A phenylalanine projects from a loop of the target, a DM2 domain-containing protein from Phycodnaviridae, at a site where nonpolar side chains lie among many lysines and arginines. An 88-residue helical minibinder, rich in acidic residues, is modelled against this surface.

Target sequence: MSTDSTHTCDTCLCEITALRNELKSLTKIVRKIKSKLDDPNGEKSAKRAKNNGFNREQKISEELRTFLGLPEGQLVSRSTVTKSINEYVKANGLKHPDNGRILVLDQKLRDLLKPPADVQVTFLNLQKFLSPHYTKVEA

Starting binder: SKRREERMEIKEWIYENYYGFLEEELEDYYGTSASELDVDDYEDFFDENEDGKSMFNFLIDFIMDIFGMSKKEAKEIIREAFIEAKNQ

Predicted structure:
Amino acid sequence: MSTDSTHTCDTCLCEITALRNELKSLTKIVRKIKSKLDDPNGEKSAKRAKNNGFNREQKISEELRTFLGLPEGQLVSRSTVTKSINEYVKANGLKHPDNGRILVLDQKLRDLLKPPADVQVTFLNLQKFLSPHYTKVEA
Amino acid sequence: SKRREERMEIKEWIYENYYGFLEEELEDYYGTSASELDVDDYEDFFDENEDGKSMFNFLIDFIMDIFGMSKKEAKEIIREAFIEAKNQ
């Protein structure tokens, strides 16, 4: 009896697990349908994508604008800034010859990023030093 | 090794700088809070969107350029970084 009950319980657990997985799948489909009904042409989604923090054009500091050579008042996205800095690094040969992740800053880039003397700037920590150039100008 | 260490550093960089933007895109795509999503939802999103979203195009191009990786490797690293962050 105990063994049969244990075997029966294992079979029931299998079926319950399968039903829960089907319910999850159905719930996900319903969520997608609801999203499509709420936004049939994708207009709300497109507006949110344009305004998310990655793509949103925003004001930047005067120092960064001047460094990039942009007209006064021009808005740029964070992604565009990062691409522009990378292009500057490549154009001026500022990658460390032994480790391409490390930046050997020229004076212009050092004046912009202002890293502490004991911190080595890399492509991986670059955003930390760019961050003040976005936050100082936001209202 | 050097290659494994590099991948770990790239994944941490992706997480620290872009995971919040991924969550915004997921919430828009699925119409629900990112906290309601699971790894399968992330995988489905990547399968449908990794070539079409400006964030992924930026990350793919950047990783290929800076770290000299193939497009396939860049896509794999990006997917791994976000999936691993979700499992945490």

That phenylalanine is the target's Phe54, and the binder surrounds it with Tyr18 and Phe21 from helix 1 and Met55 and Phe58 from helix 3. Each step alters the best design so far, called the incumbent, and only a change that improves on it is carried forward. All structures, and all judgments of whether a change strengthens, weakens or preserves binding, are computed rather than measured.

The first change, F67E, replaces a binder loop phenylalanine that rests against the target's Arg101. Following F67E, predicted binding is essentially unaltered. Glu67 keeps the contact and adds a salt bridge to Arg101, but the ion pair may only make up for the lost aromatic ring.

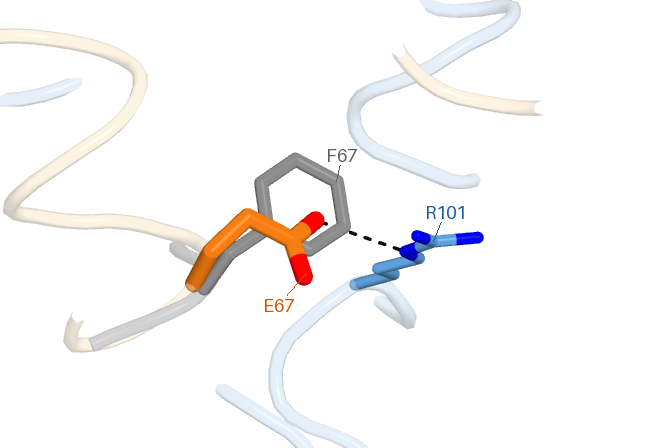
F67E beside target Arg101, with the old side chain in gray, the new one in orange and the target in blue. Only one of the repeated predictions is pictured each time, with dashes for its possible hydrogen bonds; the description keeps to bonds found in a majority of the models.

Ser54, in binder helix 3, hydrogen-bonds to the target's Asn55. If the binder undergoes S54D, the complex is expected to form about as readily. Asp54 only grazes Asn55, which suggests that the original hydrogen bond contributes little.

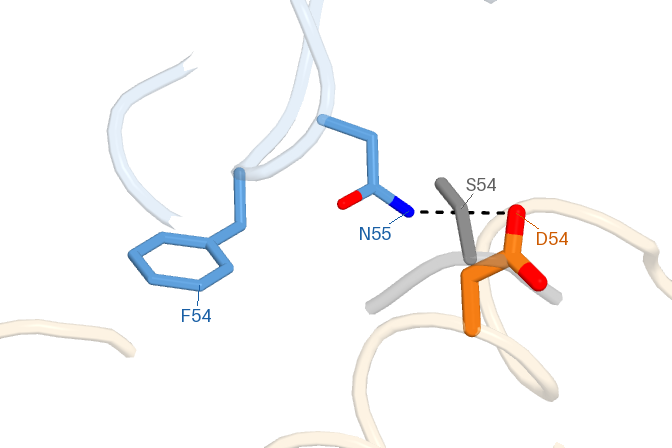
S54D with target Phe54 and Asn55.

D51S alters a helix 3 aspartate that has no lasting contact with the target. For this variant, predicted affinity rises, and it becomes the incumbent. Ser51 sits against the target's Ala49 and hydrogen-bonds to its Asn52, while the binder's Glu25 gains contacts with target Arg48 and Asn52. A small, neutral hydroxyl probably fits here better than a carboxylate, which is costly to strip of water.

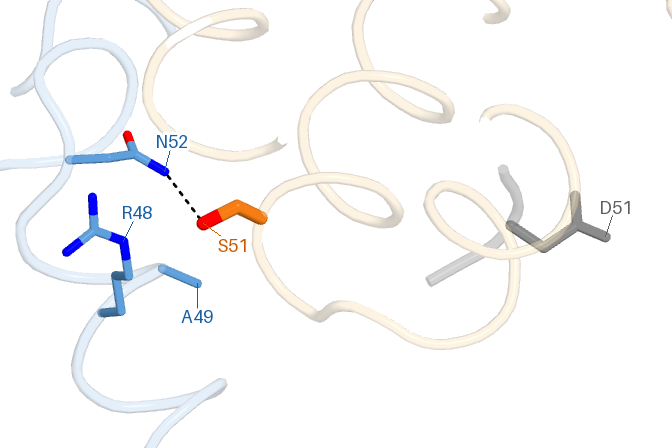
D51S with target Arg48, Ala49 and Asn52.

The binder's Glu25, in helix 1, now lies against the target's Asn52 and forms a salt bridge with its Arg48. After E25Q, the computed affinity is lower. Gln25 loses Arg48 and scarcely reaches Asn52. Since glutamine is nearly the same size as glutamate, the missing charge is the likely cause.

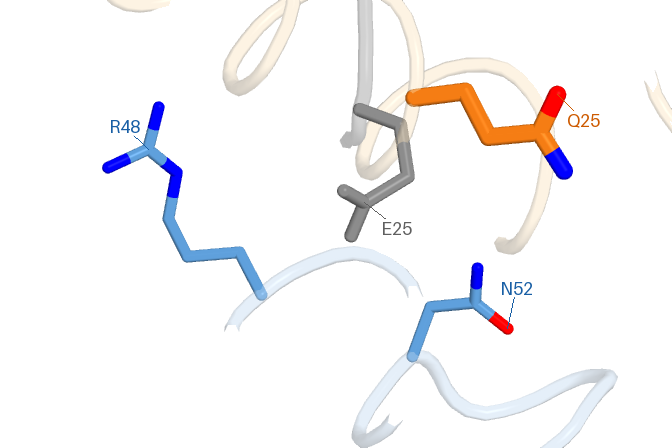
E25Q with target Arg48 and Asn52.

I66L exchanges a helix 3 isoleucine, in contact with the target's Phe123, for its isomer. In this mutant, modelled binding is preserved. Leu66 meets the same ring, so the position of the branch seems to matter little, and the incumbent keeps Ile66.

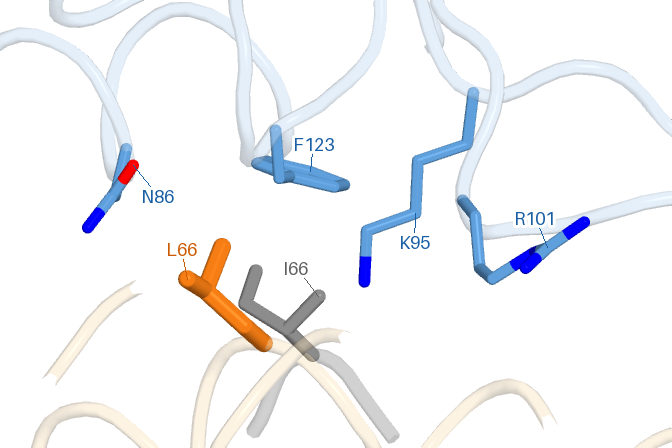
I66L with target Asn86, Lys95, Arg101 and Phe123.

The next step pairs E25V, at the binder's contact with target Arg48 and Asn52, with N49I, at a loop residue that just brushes target Ser45. Introducing both greatly decreases predicted affinity. Neither new side chain can be placed reliably, so contacts cannot explain the result. Loss of the Glu25 charge may contribute, but the two changes are not separated.

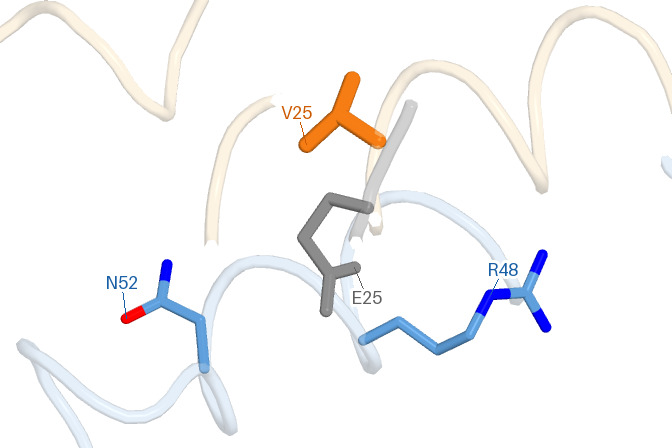
E25V with target Arg48 and Asn52.

Asp65, in binder helix 3, forms a salt bridge with the target's Lys90. Following D65E, predicted binding is about the same. Glu65 makes the same ion pair, presumably because the flexible lysine accommodates an extra methylene group.

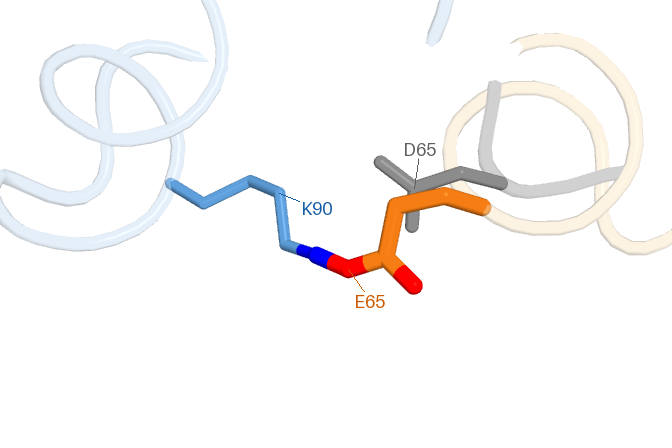
D65E with target Lys90.

E25I and D44E together alter the binder's partner for target Arg48 and a helix 2 aspartate paired with target Lys32. If the binder undergoes both, the complex is expected to form less readily. Glu44 retains its salt bridge, whereas Ile25 touches target Asn52 but loses Arg48. Position 25 is the likelier cause, given E25Q, although D44E may share in the effect.

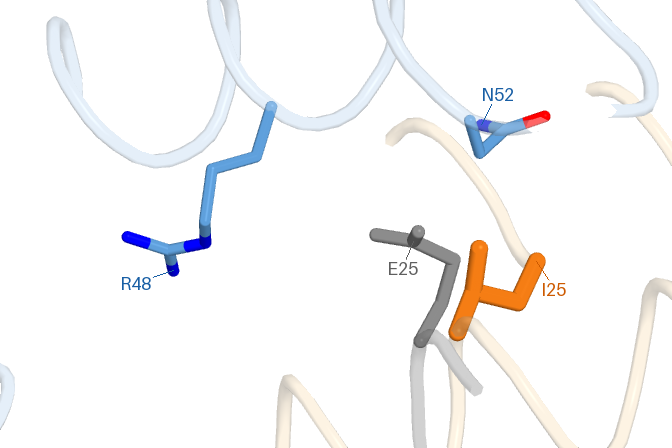
E25I with target Arg48 and Asn52.

N17K replaces a helix 1 asparagine that lies against the target's Gln127. For this variant, predicted affinity falls relative to the incumbent. The placement of Lys17 is uncertain, so one can only suppose that a longer, positively charged side chain suits this basic surface poorly.

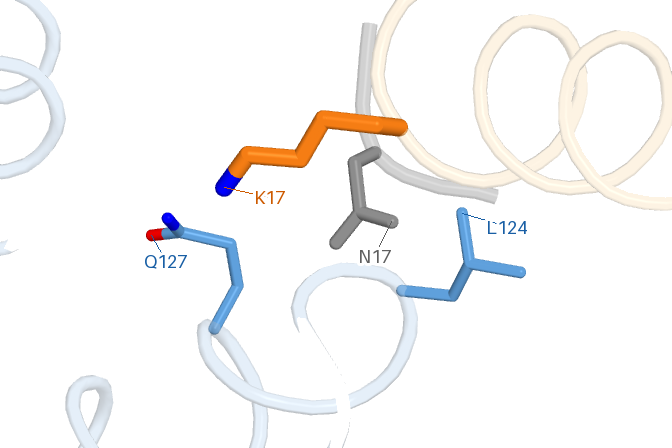
N17K with target Leu124 and Gln127.

Asp41, in binder helix 2, makes a salt bridge with the target's Lys28. After D41R, the computed affinity is lower. The model offers no dependable position for Arg41, but reversing the charge would plausibly turn attraction to the lysine into repulsion.

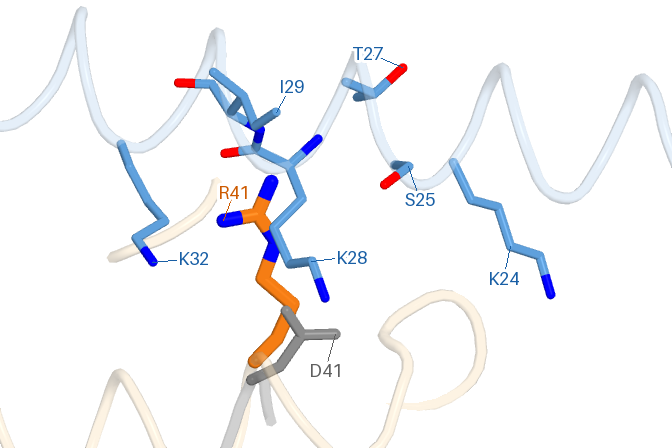
D41R laid onto the incumbent's pose, near target Lys24, Lys28 and Lys32.

E6A shortens a helix 1 glutamate that makes only glancing contact with the target's Arg101. In the mutant, predicted binding is preserved. Ala6 has no persistent partner, and the glutamate apparently adds little in this incumbent.

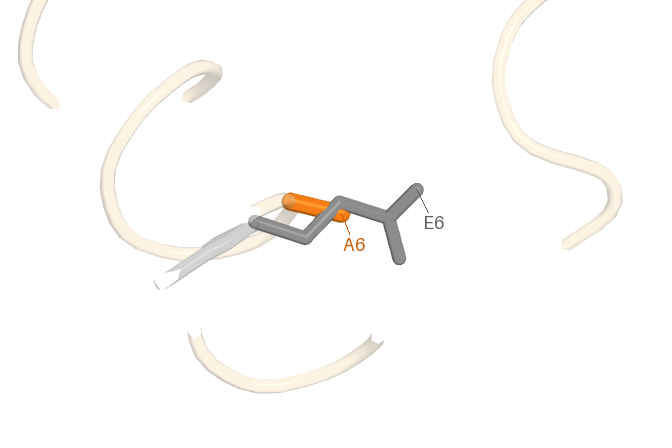
E6A, with no target residue near enough to be drawn.

D40N removes the charge from a helix 2 residue with no regular partner on the target. Introducing it leaves modelled affinity nearly unchanged. Asn40 is equally unengaged, and the salt bridge from binder Asp38 to target Lys28 lapses without evident cost.

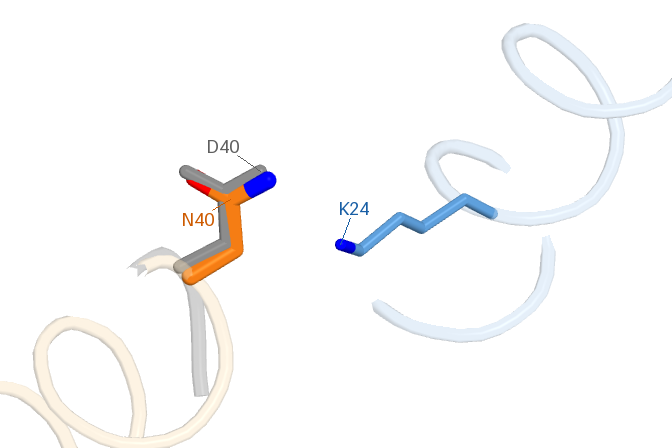
D40N with target Lys24.

E50V and K53N both fall in binder helix 3, where Glu50 touches the target's Ser45 and Ala46 and Lys53 makes no stable contact. Following the pair, predicted binding is largely unaltered, and the incumbent stands. Neither new residue engages the target, so the Glu50 contacts appear dispensable. The binder's Glu25 also trades its salt bridge for a hydrogen bond to target Asn52, a hint that its value goes beyond one ion pair.

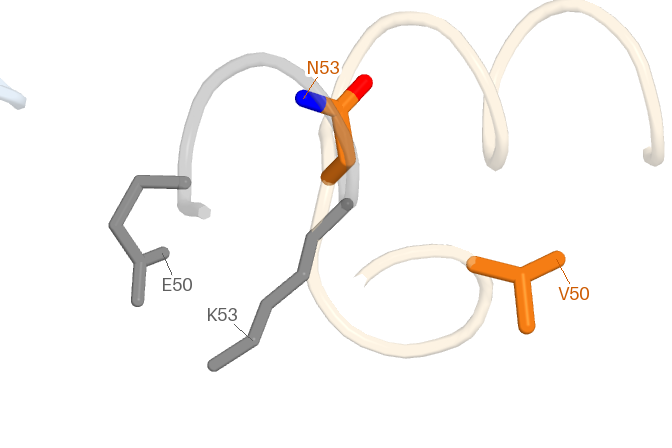
E50V and K53N, with no target residue near enough to be drawn.

Trp13, in binder helix 1, rests on the target's Leu124. If the binder undergoes W13E, the complex is expected to form far more readily, and this variant becomes the incumbent. Glu13 still touches Leu124, and it adds a salt bridge to target Arg101 and a hydrogen bond to target Thr122. The binder's Ile14 and Asn17 now reach Leu124 too, although its Glu25 loses hold of target Arg48 and Asn52. The carboxylate probably satisfies polar groups that the indole could not, while the smaller side chain may let the helix settle closer.

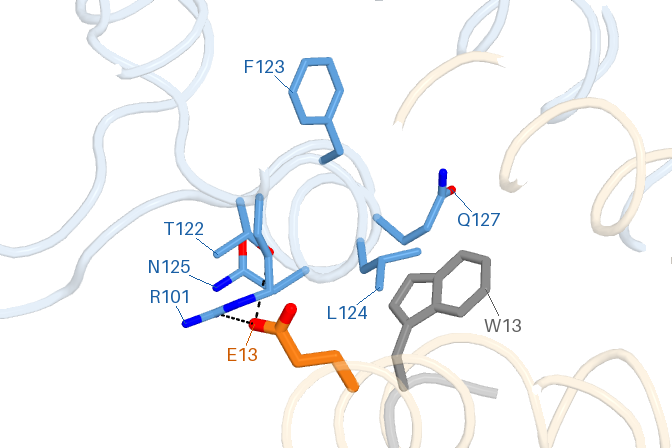
W13E with target Arg101, Thr122, Leu124 and their neighbors.

F62I and I66N alter successive turns of binder helix 3. Both old side chains touch the target's Phe123; Phe62 also meets its Thr82 and Asn86, and the Ile66 backbone hydrogen-bonds to its Lys95. For the double variant, predicted affinity rises, and both changes enter the incumbent. Ile62 retains only Phe123, while Asn66 touches that ring and both lies against and hydrogen-bonds to Lys95. Elsewhere, the binder's Glu6 engages target Asn99 and Arg101, and its Ile10 meets Arg101. Less bulk and a polar partner for the lysine may improve the fit, but neither change can be credited alone.

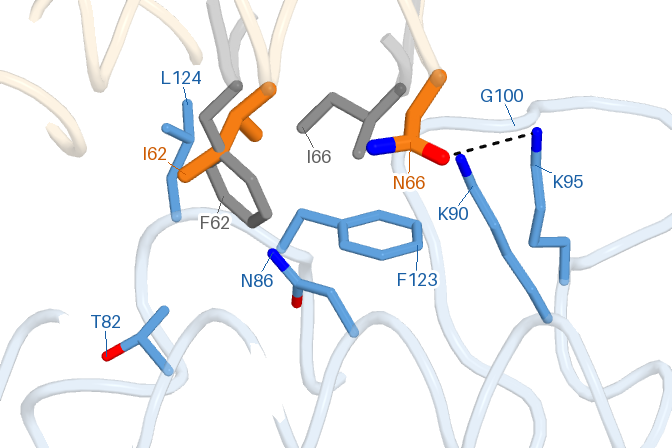
F62I and I66N with target Thr82, Asn86, Lys95 and Phe123.

D28E and N66Q each add a methylene group, one to a helix 1 aspartate paired with target Arg48, the other to the asparagine bonded to target Lys95. After both, the computed affinity is much lower. Glu28 touches Arg48 without a salt bridge, Gln66 holds Lys95 only through its backbone, and the new contacts of binder Glu6 and Ile10 disappear. Side-chain length seems to matter at one or both positions.

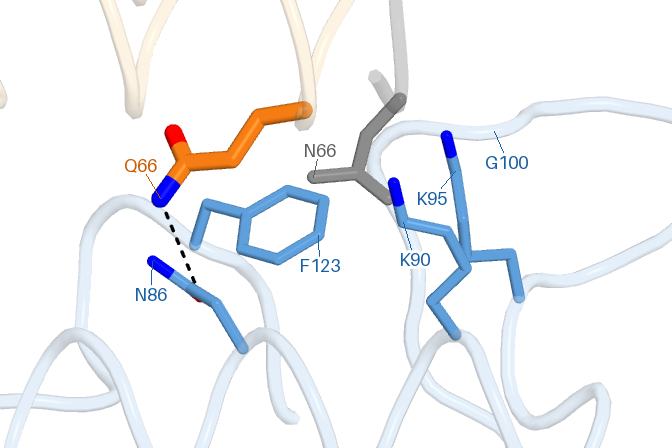
N66Q with target Asn86, Lys90, Lys95 and Phe123.

N17M replaces the binder asparagine that now touches target Leu124, Asn125 and Gln127, while E50D shortens the glutamate beside target Ala46. In this mutant, predicted binding is diminished. Met17 keeps only Leu124, whereas Asp50 adds contact with target Ser45 and a hydrogen bond to the Ala46 backbone. Taken with N17K, this suggests that position 17 prefers a compact amide, though the step does not isolate it.

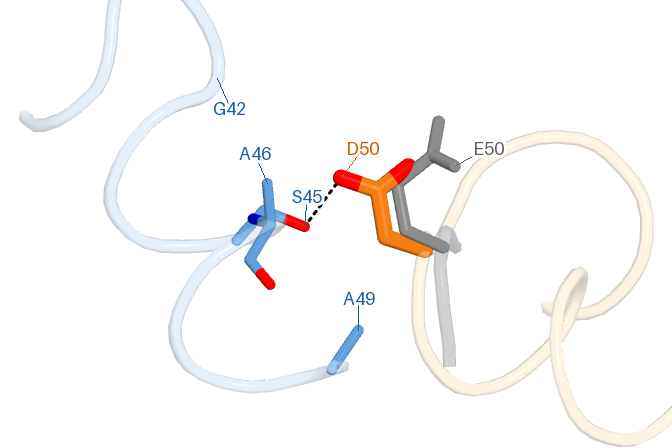
E50D with target Gly42, Ser45, Ala46 and Ala49.

Y18I is combined with D65E. The binder's Tyr18 lies against target Phe54 and Leu124 and hydrogen-bonds to target Gln127, and its Asp65 pairs with target Lys90. Introducing both changes sharply decreases predicted affinity. Ile18 keeps the nonpolar contacts but loses Gln127, and Glu65 makes no salt bridge. Because D65E alone was tolerated, loss of the tyrosine is the likelier cause, although that comparison involves an earlier incumbent in which Glu65 kept its ion pair.

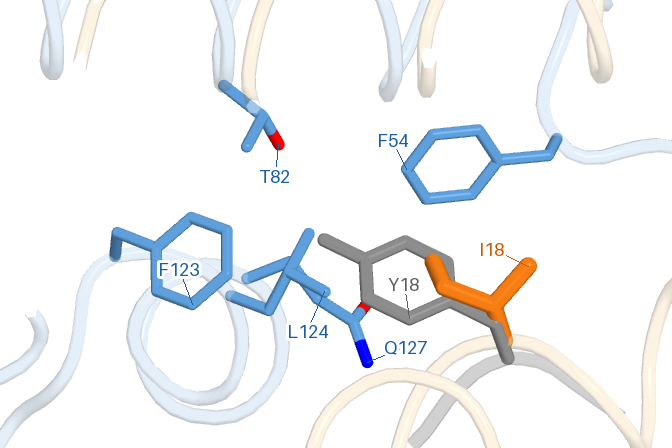
Y18I with target Phe54, Leu124, Gln127 and their neighbors.

The best design overall carries D51S, W13E, F62I and I66N. It is predicted to bind far better than the starting binder, and its interface is modelled with confidence.

Final binder: SKRREERMEIKEEIYENYYGFLEEELEDYYGTSASELDVDDYEDFFDENESGKSMFNFLIDIIMDNFGMSKKEAKEIIREAFIEAKNQ

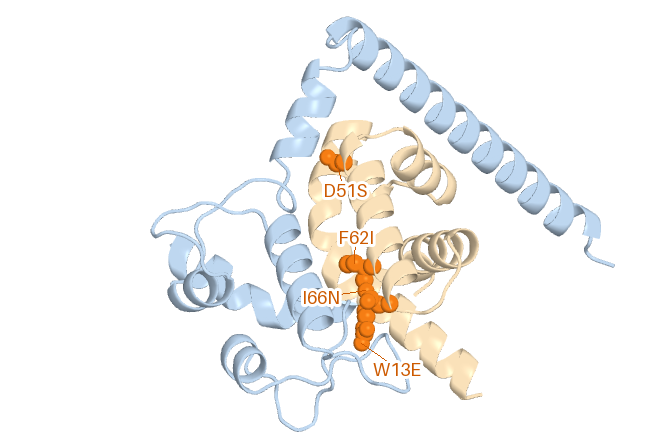
The final complex, with the target in pale blue, the binder in pale orange and the side chains that differ from the start as orange spheres.

Against this target, the predictions favor a nonpolar center bordered by closely fitted polar groups. The binder's Tyr18, Phe21, Met55 and Phe58 cover target Phe54, while its Ile14, Ile62 and Phe67 cover the patch formed by target Phe123 and Leu124; several of these roles rest on modelled contacts alone. At the border, the clearest preference is for glutamate at binder position 13, facing target Arg101 and Thr122. Compact, neutral polar side chains are also favored: serine at 51 for target Asn52, asparagine at 17 for target Asn125 and Gln127, and asparagine at 66, in company with Ile62, for target Lys95. Acids at binder positions 25 and 28 face target Arg48, and those of helix 2 face target Lys28 and Lys32.

The predictions disfavor removing the charge at binder position 25 or placing a positive one at 17 or 41. On the weaker evidence of paired changes, they also disfavor giving up the tyrosine at 18 and lengthening residues 28 and 66 together. Extra acids at 54 or 67 bring no predicted gain, so even on this basic surface a negative charge appears to help only where it is well placed.